Editing a nanobody against FliW

The target is the flagellar assembly factor FliW from Brevibacillus.

Target sequence: MTQSQAIQSMELSFPDGVPGFPQLSRFQMTQEEAGQPFFSLKSLEDEQVGFWMIDPFPFFPQYEFTLAEAVKKQLQIEEGTPLSVRTVITVRNEGDVTVNLKAPIIINEEKALAKQVILNDENYGIRQPLFQRPKAASE

Starting nanobody, numbered sequentially rather than by an antibody scheme: EVQLVESGGGLVQTGDSLRLSCAASGSISNAYSVAWFRQAPGKQRELVARVLDKVALIYADFAKVRFTISRDTAKQTVYLQMSSLRPEDTAVYYCAVRLNGKRYWGQGTQVTVSS

Predicted starting complex, target first:
């Protein structure tokens, strides 16, 4: 038996698809390296659709938001339901990685249900730098 | 303003269970978020578990199966139940709450897990 660094994969159902791809409902999420907060999300229905994601909490420990009641119902979230949160990243070059904190993917892993949710909080942007750029010389 | 005091830490063996408590000096019933963080020597502080929007539980991957966060609103207390402890769980554990737009931290309680 071969042991691989990308050994944690699961299929997720997105009943409403994702923004931009409302008809794609089946995705495979894979942790790319054990113990690391980096994930891929790949459509099982269109090989050209995929996203890189992170667990945001190691990078943004204070990231938090409310969930609309419709989202809780759709994802079968009740009091005490454990959730996973993933955020899509965009890599333009090494060291230039941005995170979409405005649109987290909320996952009920026990039910294998997920939804990308658009937050109403003005504090979260779609291109939040993952790594802090060096500040220009201050006065 | 609220003060948070963690307790329940200590020295335990691999496989043991431990329950941490975080007592608040005032009401945290309206806290938007209550959480446990931990910091091992030489490492950055990391999220362990959070109750978000009073209902949703978010766990770090290492904690998903073995740890449970809860709160007792009547006692103004937040708990972290830890089971199947391992040496890599050794850290100072901190509770945090977000209340009225401000985040409050406790002073921490040490958990040490021997092999």
């Amino acid at each position: 038996m071969t042991q691989s660094q990308a050994i944690q994969s699961m299929e997720l159902s997105f009943p409403d698809g994702v923004p931009g791809f409302p008809q794609l409902s089946r995705f495979q999420m894979t942790q790319e390296e054990a113990g690391q907060p980096f994930f891929s999300l790949k459509s099982l229905e269109d090989e050209q659709v995929g996203f890189w994601m992170i667990d945001p909490f190691p990078f943004f420990p204070q990231y938090e938001f409310t969930l609309a009641e419709a989202v809780k119902k759709q994802l079968q979230i009740e009091e005490g339901t454990p959730l996973s949160v993933r955020t899509v990243i965009t890599v333009r070059n090494e060291g230039d990685v941005t995170v979409n904190l405005k649109a987290p993917i909320i996952i009920n892993e026990e039910k294998a249900l997920a939804k990308q949710v658009i937050l109403n909080d003005e504090n979260y942007g779609i291109r939040q730098p993952l790594f802090q750029r060096p500040k220009a010389a201050s006065e | 303003e609220v003060q948070l005091v963690e307790s329940g830490g200590g020295l335990v063996q691999t496989g043991d269970s431990l329950r941490l408590s975080c007592a608040a000096s005032g009401s945290i019933s309206n806290a938007y978020s209550v959480a446990w963080f931990r910091q091992a020597p030489g490492k950055q502080r990391e999220l362990v578990a959070r109750v978000l929007d009073k209902v949703a539980l978010i766990y770090a991957d290492f904690a998903k199966v073995r740890f449970t966060i809860s709160r007792d609103t009547a006692k103004q207390t937040v708990y972290l139940q830890m089971s199947s402890l391992r040496p890599e769980d050794t850290a100072v554990y901190y509770c945090a709450v977000r209340l009225n737009g401000k985040r409050y931290w406790g002073q921490g309680t040490q958990v040490t897990v021997s092999s």

The structures and effects on binding described here are a model's predictions, presumably reasonable guesses but never measured.

The first step, Y59W in CDR2, is predicted to be deleterious. The tyrosine rests against target P82, but with tryptophan the model cannot place the nanobody reliably. The larger ring may not fit beside the proline. The starting design remains the incumbent, the best so far, on which the next edit is made.

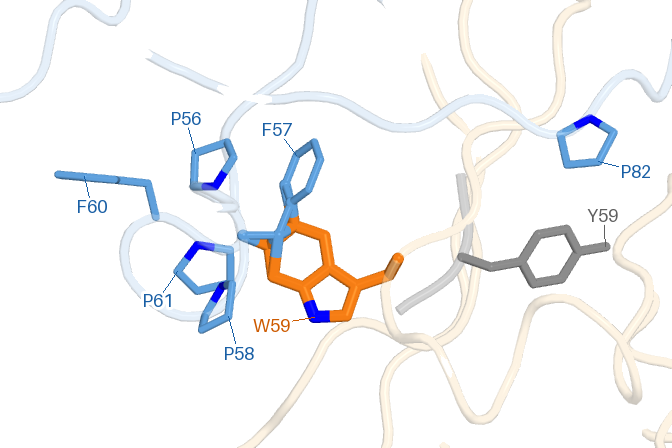
Y59W near target F57, P61 and P82, with the old side chain in gray, the new one in orange and target residues in blue. Only one of the repeated predictions is pictured each time, with dashes for its possible hydrogen bonds; some don't hold up in repeat predictions, and the text doesn't count them.

R103Y, in CDR3, is predicted to be beneficial. The arginine lies against target Q62, hydrogen-bonds to it and forms a salt bridge with target E64. Tyrosine keeps the packing and trades the salt bridge for a hydrogen bond to E64, while binder I58 gains contact with target L83. A long side chain with a polar tip seems to serve here even without a charge. This design becomes the incumbent.

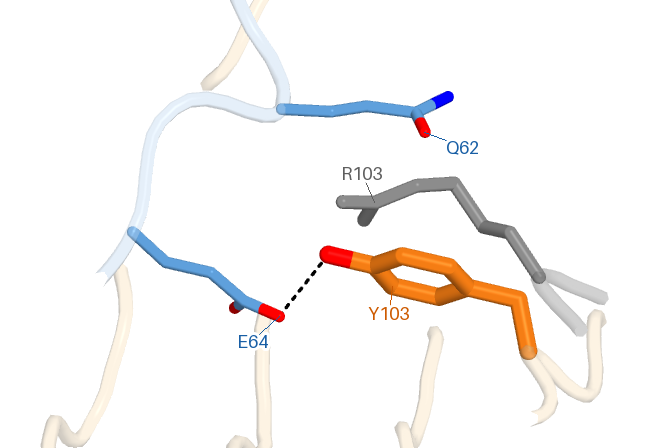
R103Y with target Q62 and E64.

A56G, in CDR2, is predicted to be strongly beneficial. The alanine presses on target L83, whereas glycine only grazes T81 and L83. Binder Y32 also loses its contact with target F65 and its hydrogen bonds to the backbone of F65 and T66, so the contacts do not explain the gain. Removing the methyl group may relieve crowding, or glycine's flexibility may help the neighboring binder residues 55 and 57 pair with the target backbone. The incumbent now carries A56G and R103Y.

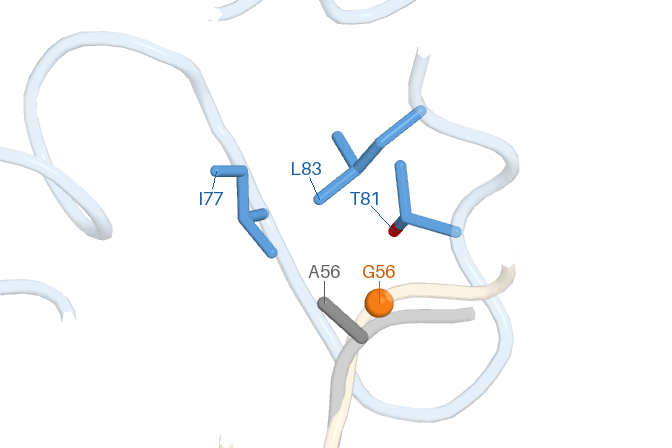
A56G with target I77, T81 and L83.

Next door, V55I is predicted to be strongly deleterious. The valine sits against target K72 and E79, and its backbone hydrogen-bonds to that of target G80. Isoleucine adds just one carbon, yet the modelled complex becomes uncertain. There may be no spare room for a side chain where the two backbones come so close. Valine stays.

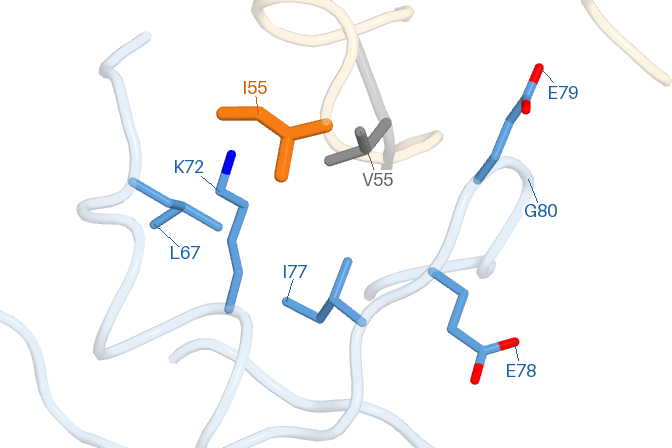
V55I among target L67, K72 and I77 through G80.

The step K54G, also in CDR2, is predicted to be neutral. Lysine and glycine both only brush target E79, and the one addition elsewhere is packing of binder R50 on target E64. The lysine forms no salt bridge with the nearby glutamate, which probably explains why it is dispensable. The incumbent is unchanged.

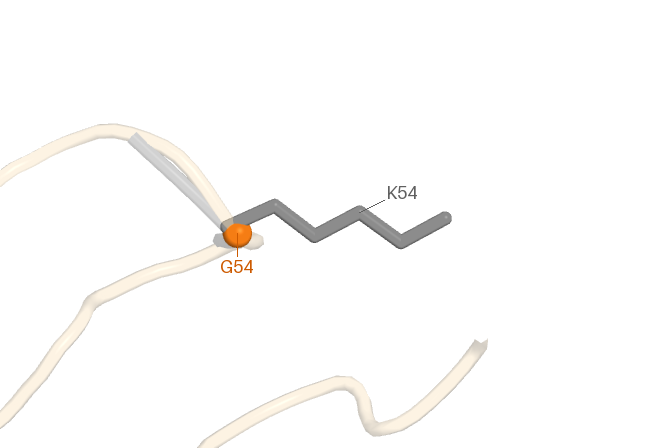
K54G, with no target residue close enough to be drawn.

In CDR1, S33E is predicted to be strongly deleterious. The serine hydrogen-bonds to target E64, while the glutamate finds no lasting partner and the nanobody shifts. Binder K54 and V55 pick up contacts along target residues 65 to 67, but binder Y32 leaves target T66, F37 leaves P61, and R50 loses its hydrogen bond to the Y63 backbone. The likely cause is a longer, negative side chain facing another carboxylate. Serine is kept.

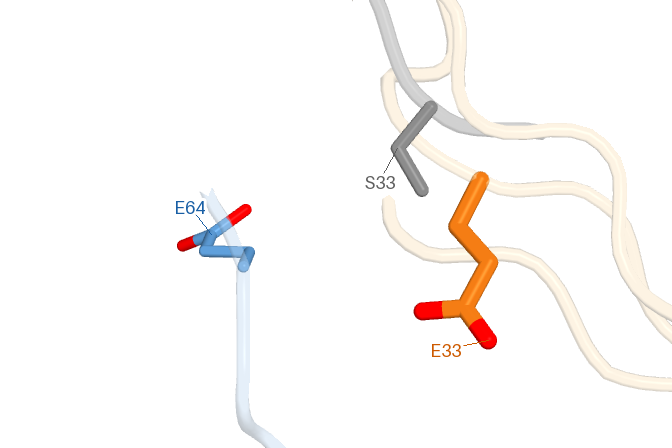
S33E with target E64.

R50S in CDR2 is also predicted to be strongly deleterious. The arginine donates hydrogen bonds to the backbone of target P61 and Y63, and with serine no dependable binding mode emerges. Serine is presumably too short to reach those carbonyls, and it cannot offer the several donors of a guanidinium group. The edit is dropped.

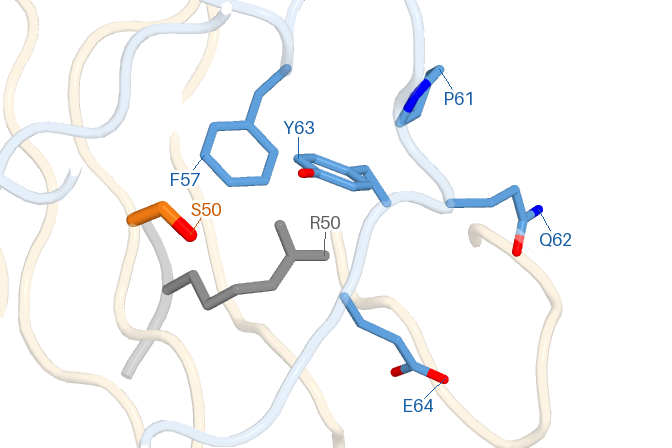
R50S with target F57 and P61 through E64.

For D53H, in CDR2, the predicted effect is strongly deleterious. The aspartate packs against target T66, hydrogen-bonds to the backbone of L67 and forms a salt bridge with K72, which sits in a target helix. With histidine the model is unsure where the nanobody belongs. A bulkier ring without negative charge seems a poor partner for the lysine, and aspartate stays.

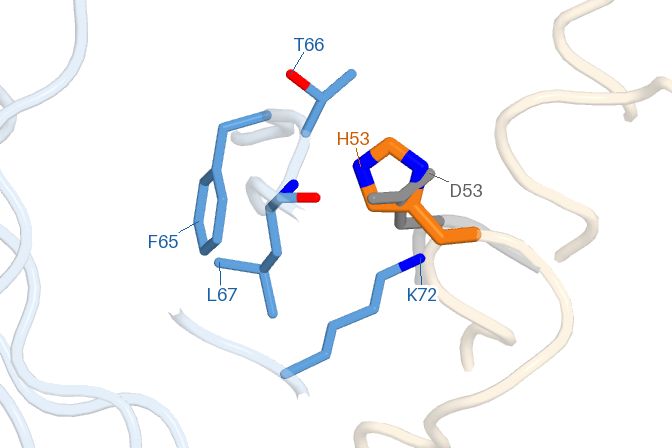
D53H with target F65, T66, L67 and K72.

R98H, in CDR3, is predicted to be deleterious. The arginine lies along target E64 and forms a salt bridge with it. Histidine still touches E64 and hydrogen-bonds to it, and binder K64 in the framework gains a hydrogen bond to target S84. These apparently do not make up for the lost charge pair, so the incumbent stands.

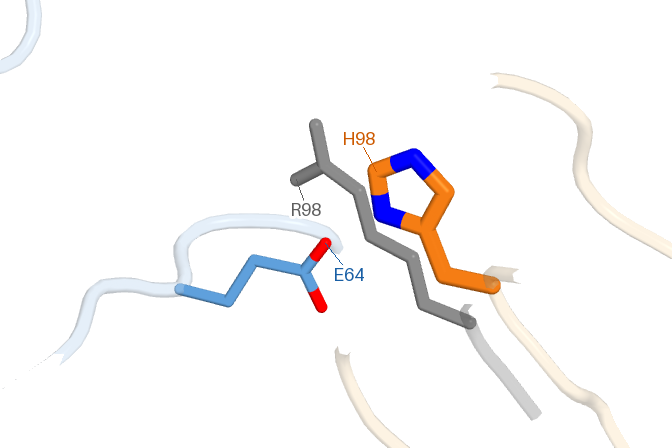
R98H with target E64.

The CDR2 edit L57T is predicted to be strongly deleterious. The leucine covers target G80 and T81, while its backbone hydrogen-bonds to the backbone of T81 and L83. The threonine variant has no trustworthy placement on the target. Threonine is shorter, more polar and branched at the beta carbon, and this step cannot tell which of these matters. Leucine remains.

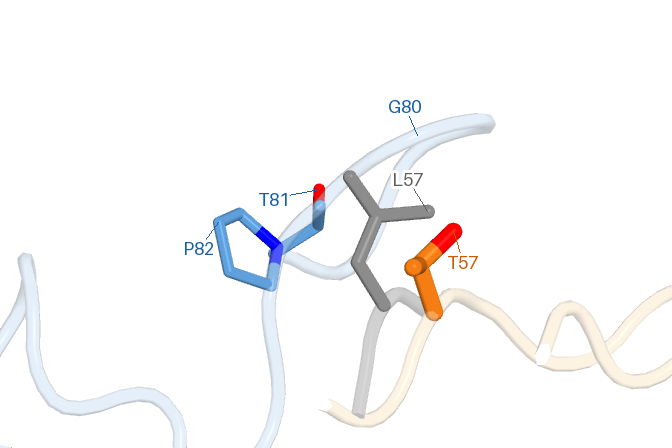
L57T with target G80, T81 and P82.

Back in CDR3, R98L is predicted to be deleterious. Leucine keeps the packing on target E64 but cannot form the salt bridge. Binder R50 gains contact with E64, while binder L52 loses it and binder L57 loses contact with target T81. As with histidine, touching the glutamate seems to be worth less than pairing with its charge. The edit is not kept.

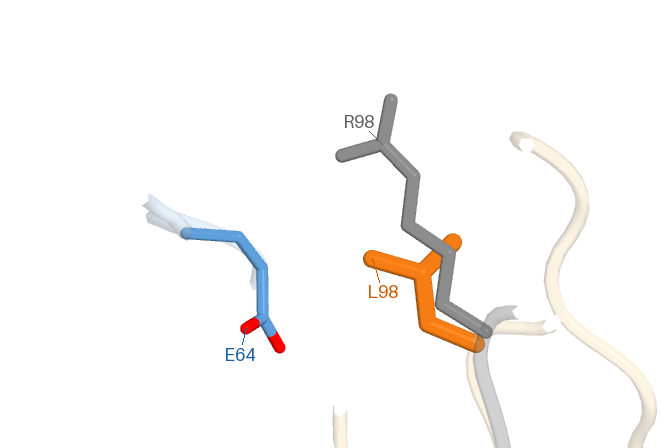
R98L with target E64.

L52I, in CDR2, is predicted to be strongly deleterious. Leucine contacts both target E64 and F65, whereas isoleucine reaches only F65. Binder D61 also comes close to target D55, an unfavorable pairing of like charges. The two isomers are equally large and similarly hydrophobic, so the position of the branch is the likely problem. The incumbent keeps its leucine.

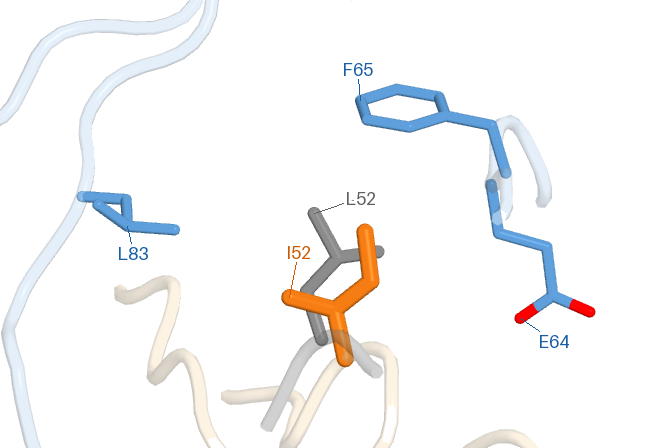
L52I with target E64, F65 and L83.

N100D in CDR3 is predicted to be neutral. Neither the asparagine nor the aspartate makes a persistent contact with the target, so the added charge probably has little to attract or repel. The edit is not carried forward.

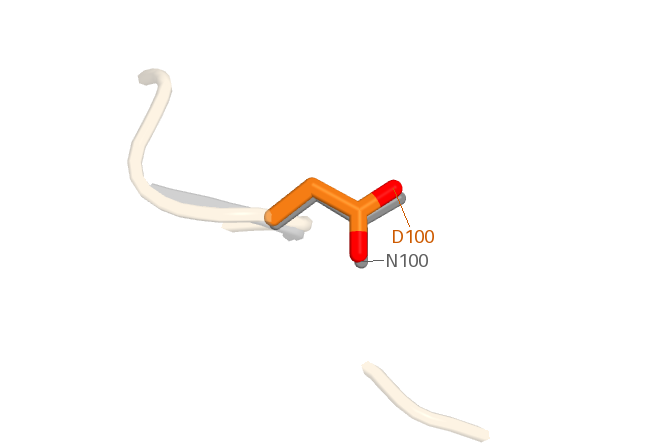
N100D, with no target residue near enough to be shown.

The step R98G is predicted to be strongly deleterious. The arginine's salt bridge and packing on target E64 give way to the faintest contact. New contacts, from binder I58 to target L83 and from binder D61 to target Q31, do not compensate. Glycine fares worse than histidine or leucine, which suggests that both the charge and the body of the arginine contribute. Arginine stays.

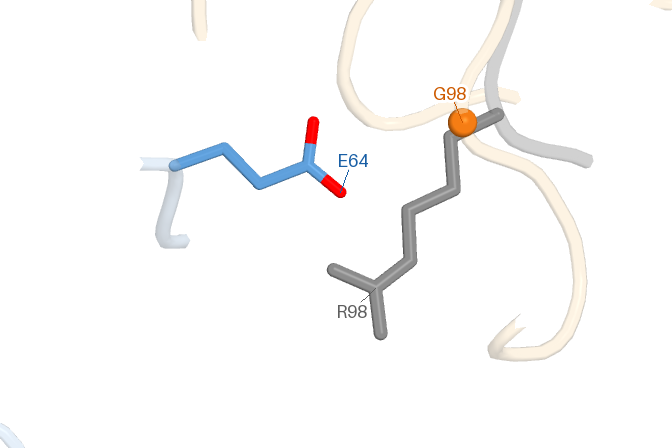
R98G with target E64.

Y103R, which restores the original CDR3 residue, is predicted to be beneficial. In the incumbent, the tyrosine packs on target Q62 and hydrogen-bonds to its backbone and to target E64. Arginine keeps both interactions with Q62, adds a hydrogen bond to its side chain and recovers the salt bridge with E64. Binder R50 also gains packing on E64.

The opposite edit was favored earlier, when binder position 56 was still alanine. The preference at 103 may therefore depend on how A56G seats the nanobody, though variability in the predictions could also contribute. This design becomes the incumbent, with A56G as its only difference from the start.

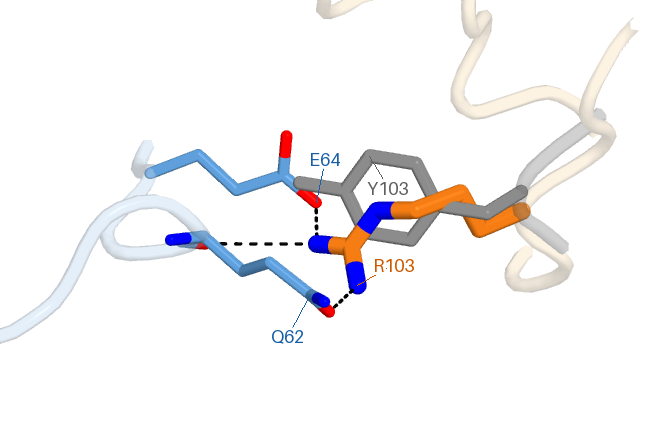
Y103R with target Q62 and E64.

In CDR2, D53S is predicted to be strongly deleterious. Serine keeps the hydrogen bond to the backbone of target L67, packs on that residue and hydrogen-bonds to target K72, but the salt bridge with K72 and the packing on T66 disappear. Binder R50 and L52 also lose packing on target E64, and binder V55 loses contact with target I77. Since a smaller and a larger replacement both fare badly, the negative charge is probably what this position needs. Aspartate is retained.

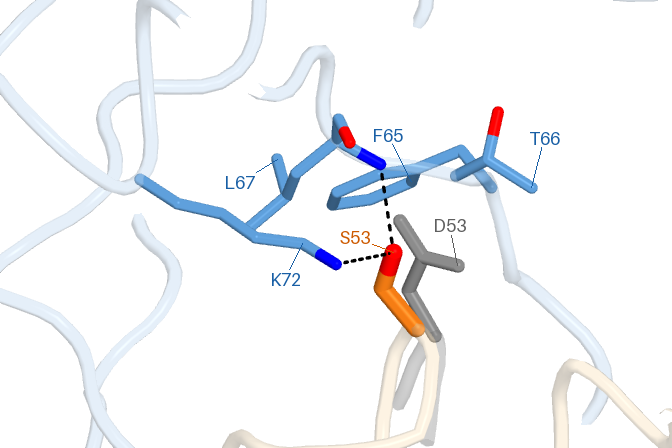
D53S with target F65, T66, L67 and K72.

Y32E, in CDR1, is predicted to be deleterious. Both tyrosine and glutamate rest on target T66, so the direct contact does not explain the result. Binder V55 gains contact with target E78, but binder R50 and L52 lose their packing on target E64. Losing the ring, or adding negative charge near E64, may unsettle that cluster. The incumbent is unchanged.

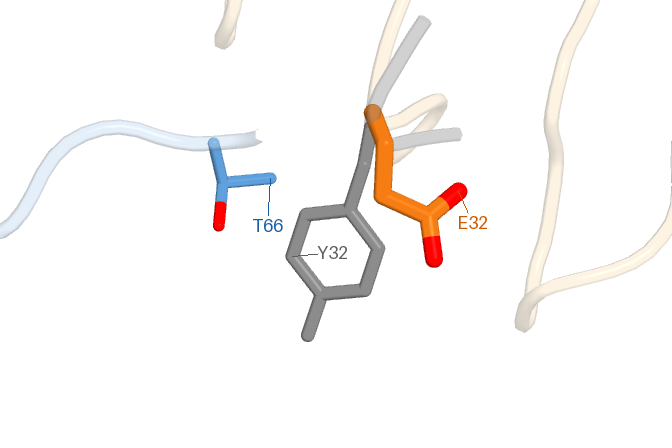
Y32E with target T66.

L57V in CDR2 is predicted to be strongly deleterious. Valine preserves the backbone hydrogen bonds to target T81 and L83 and the contact with G80, but no longer packs on T81. Binder L52 loses contact with target E64, while binder I58 gains one with target V85. Because nonpolar valine suffers as threonine did, a short, beta-branched shape is a likelier cause than polarity alone. The edit is dropped.

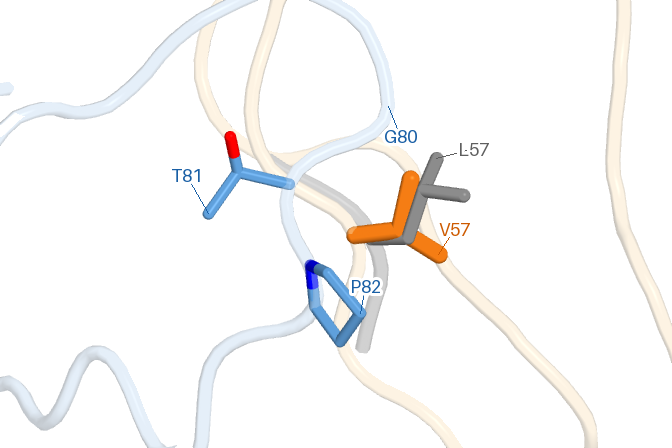
L57V with target G80, T81 and P82.

The best design overall differs from the start by A56G alone. It is predicted to be a large improvement, and its interface is modelled with confidence.

Final sequence: EVQLVESGGGLVQTGDSLRLSCAASGSISNAYSVAWFRQAPGKQRELVARVLDKVGLIYADFAKVRFTISRDTAKQTVYLQMSSLRPEDTAVYYCAVRLNGKRYWGQGTQVTVSS

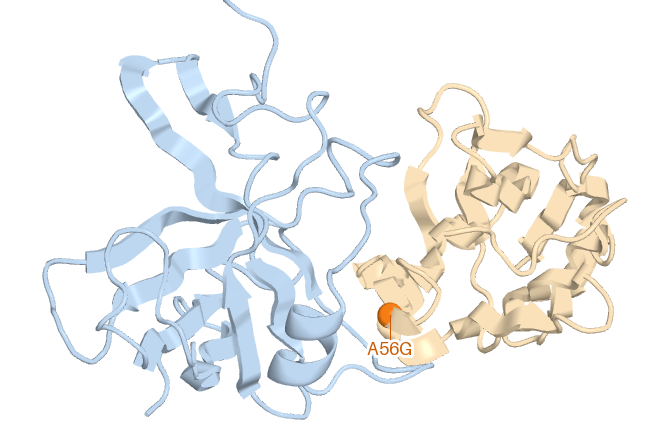
The whole final complex, with the target in pale blue, the binder in pale orange and the changed position, A56G, as orange spheres.

The predictions favor a binder that grips two stretches of FliW loop, P61 to L67 and I77 to L83. On the first, target E64 calls for positive charges and hydrogen-bond donors. Binder R50 and R98 form salt bridges with it, R50 also holds the backbone of target P61 and Y63, and the small S33 adds a hydrogen bond. Binder position 103 suits a long side chain that reaches target Q62 and E64, with arginine preferred once G56 is present. Binder L52 and Y32 provide packing along target residues 64 to 66, and D53 supplies the negative charge for target K72.

On the second stretch, the predictions favor backbone pairing through binder V55 and L57, with glycine between them. Binder F37, L47 and I58 around target F57 and P61, and binder K64 opposite target E109, complete the modelled interface, though none of them was varied. Binder positions 54 and 100 tolerate the edits tried.

The changes to avoid are acidic residues at binder positions 32 and 33, loss of the charged side chains at 50, 53 or 98, added bulk at 55, 56 or 59, and beta-branched replacements for the leucines at 52 and 57. Around CDR2, even a conservative substitution can carry a large predicted cost.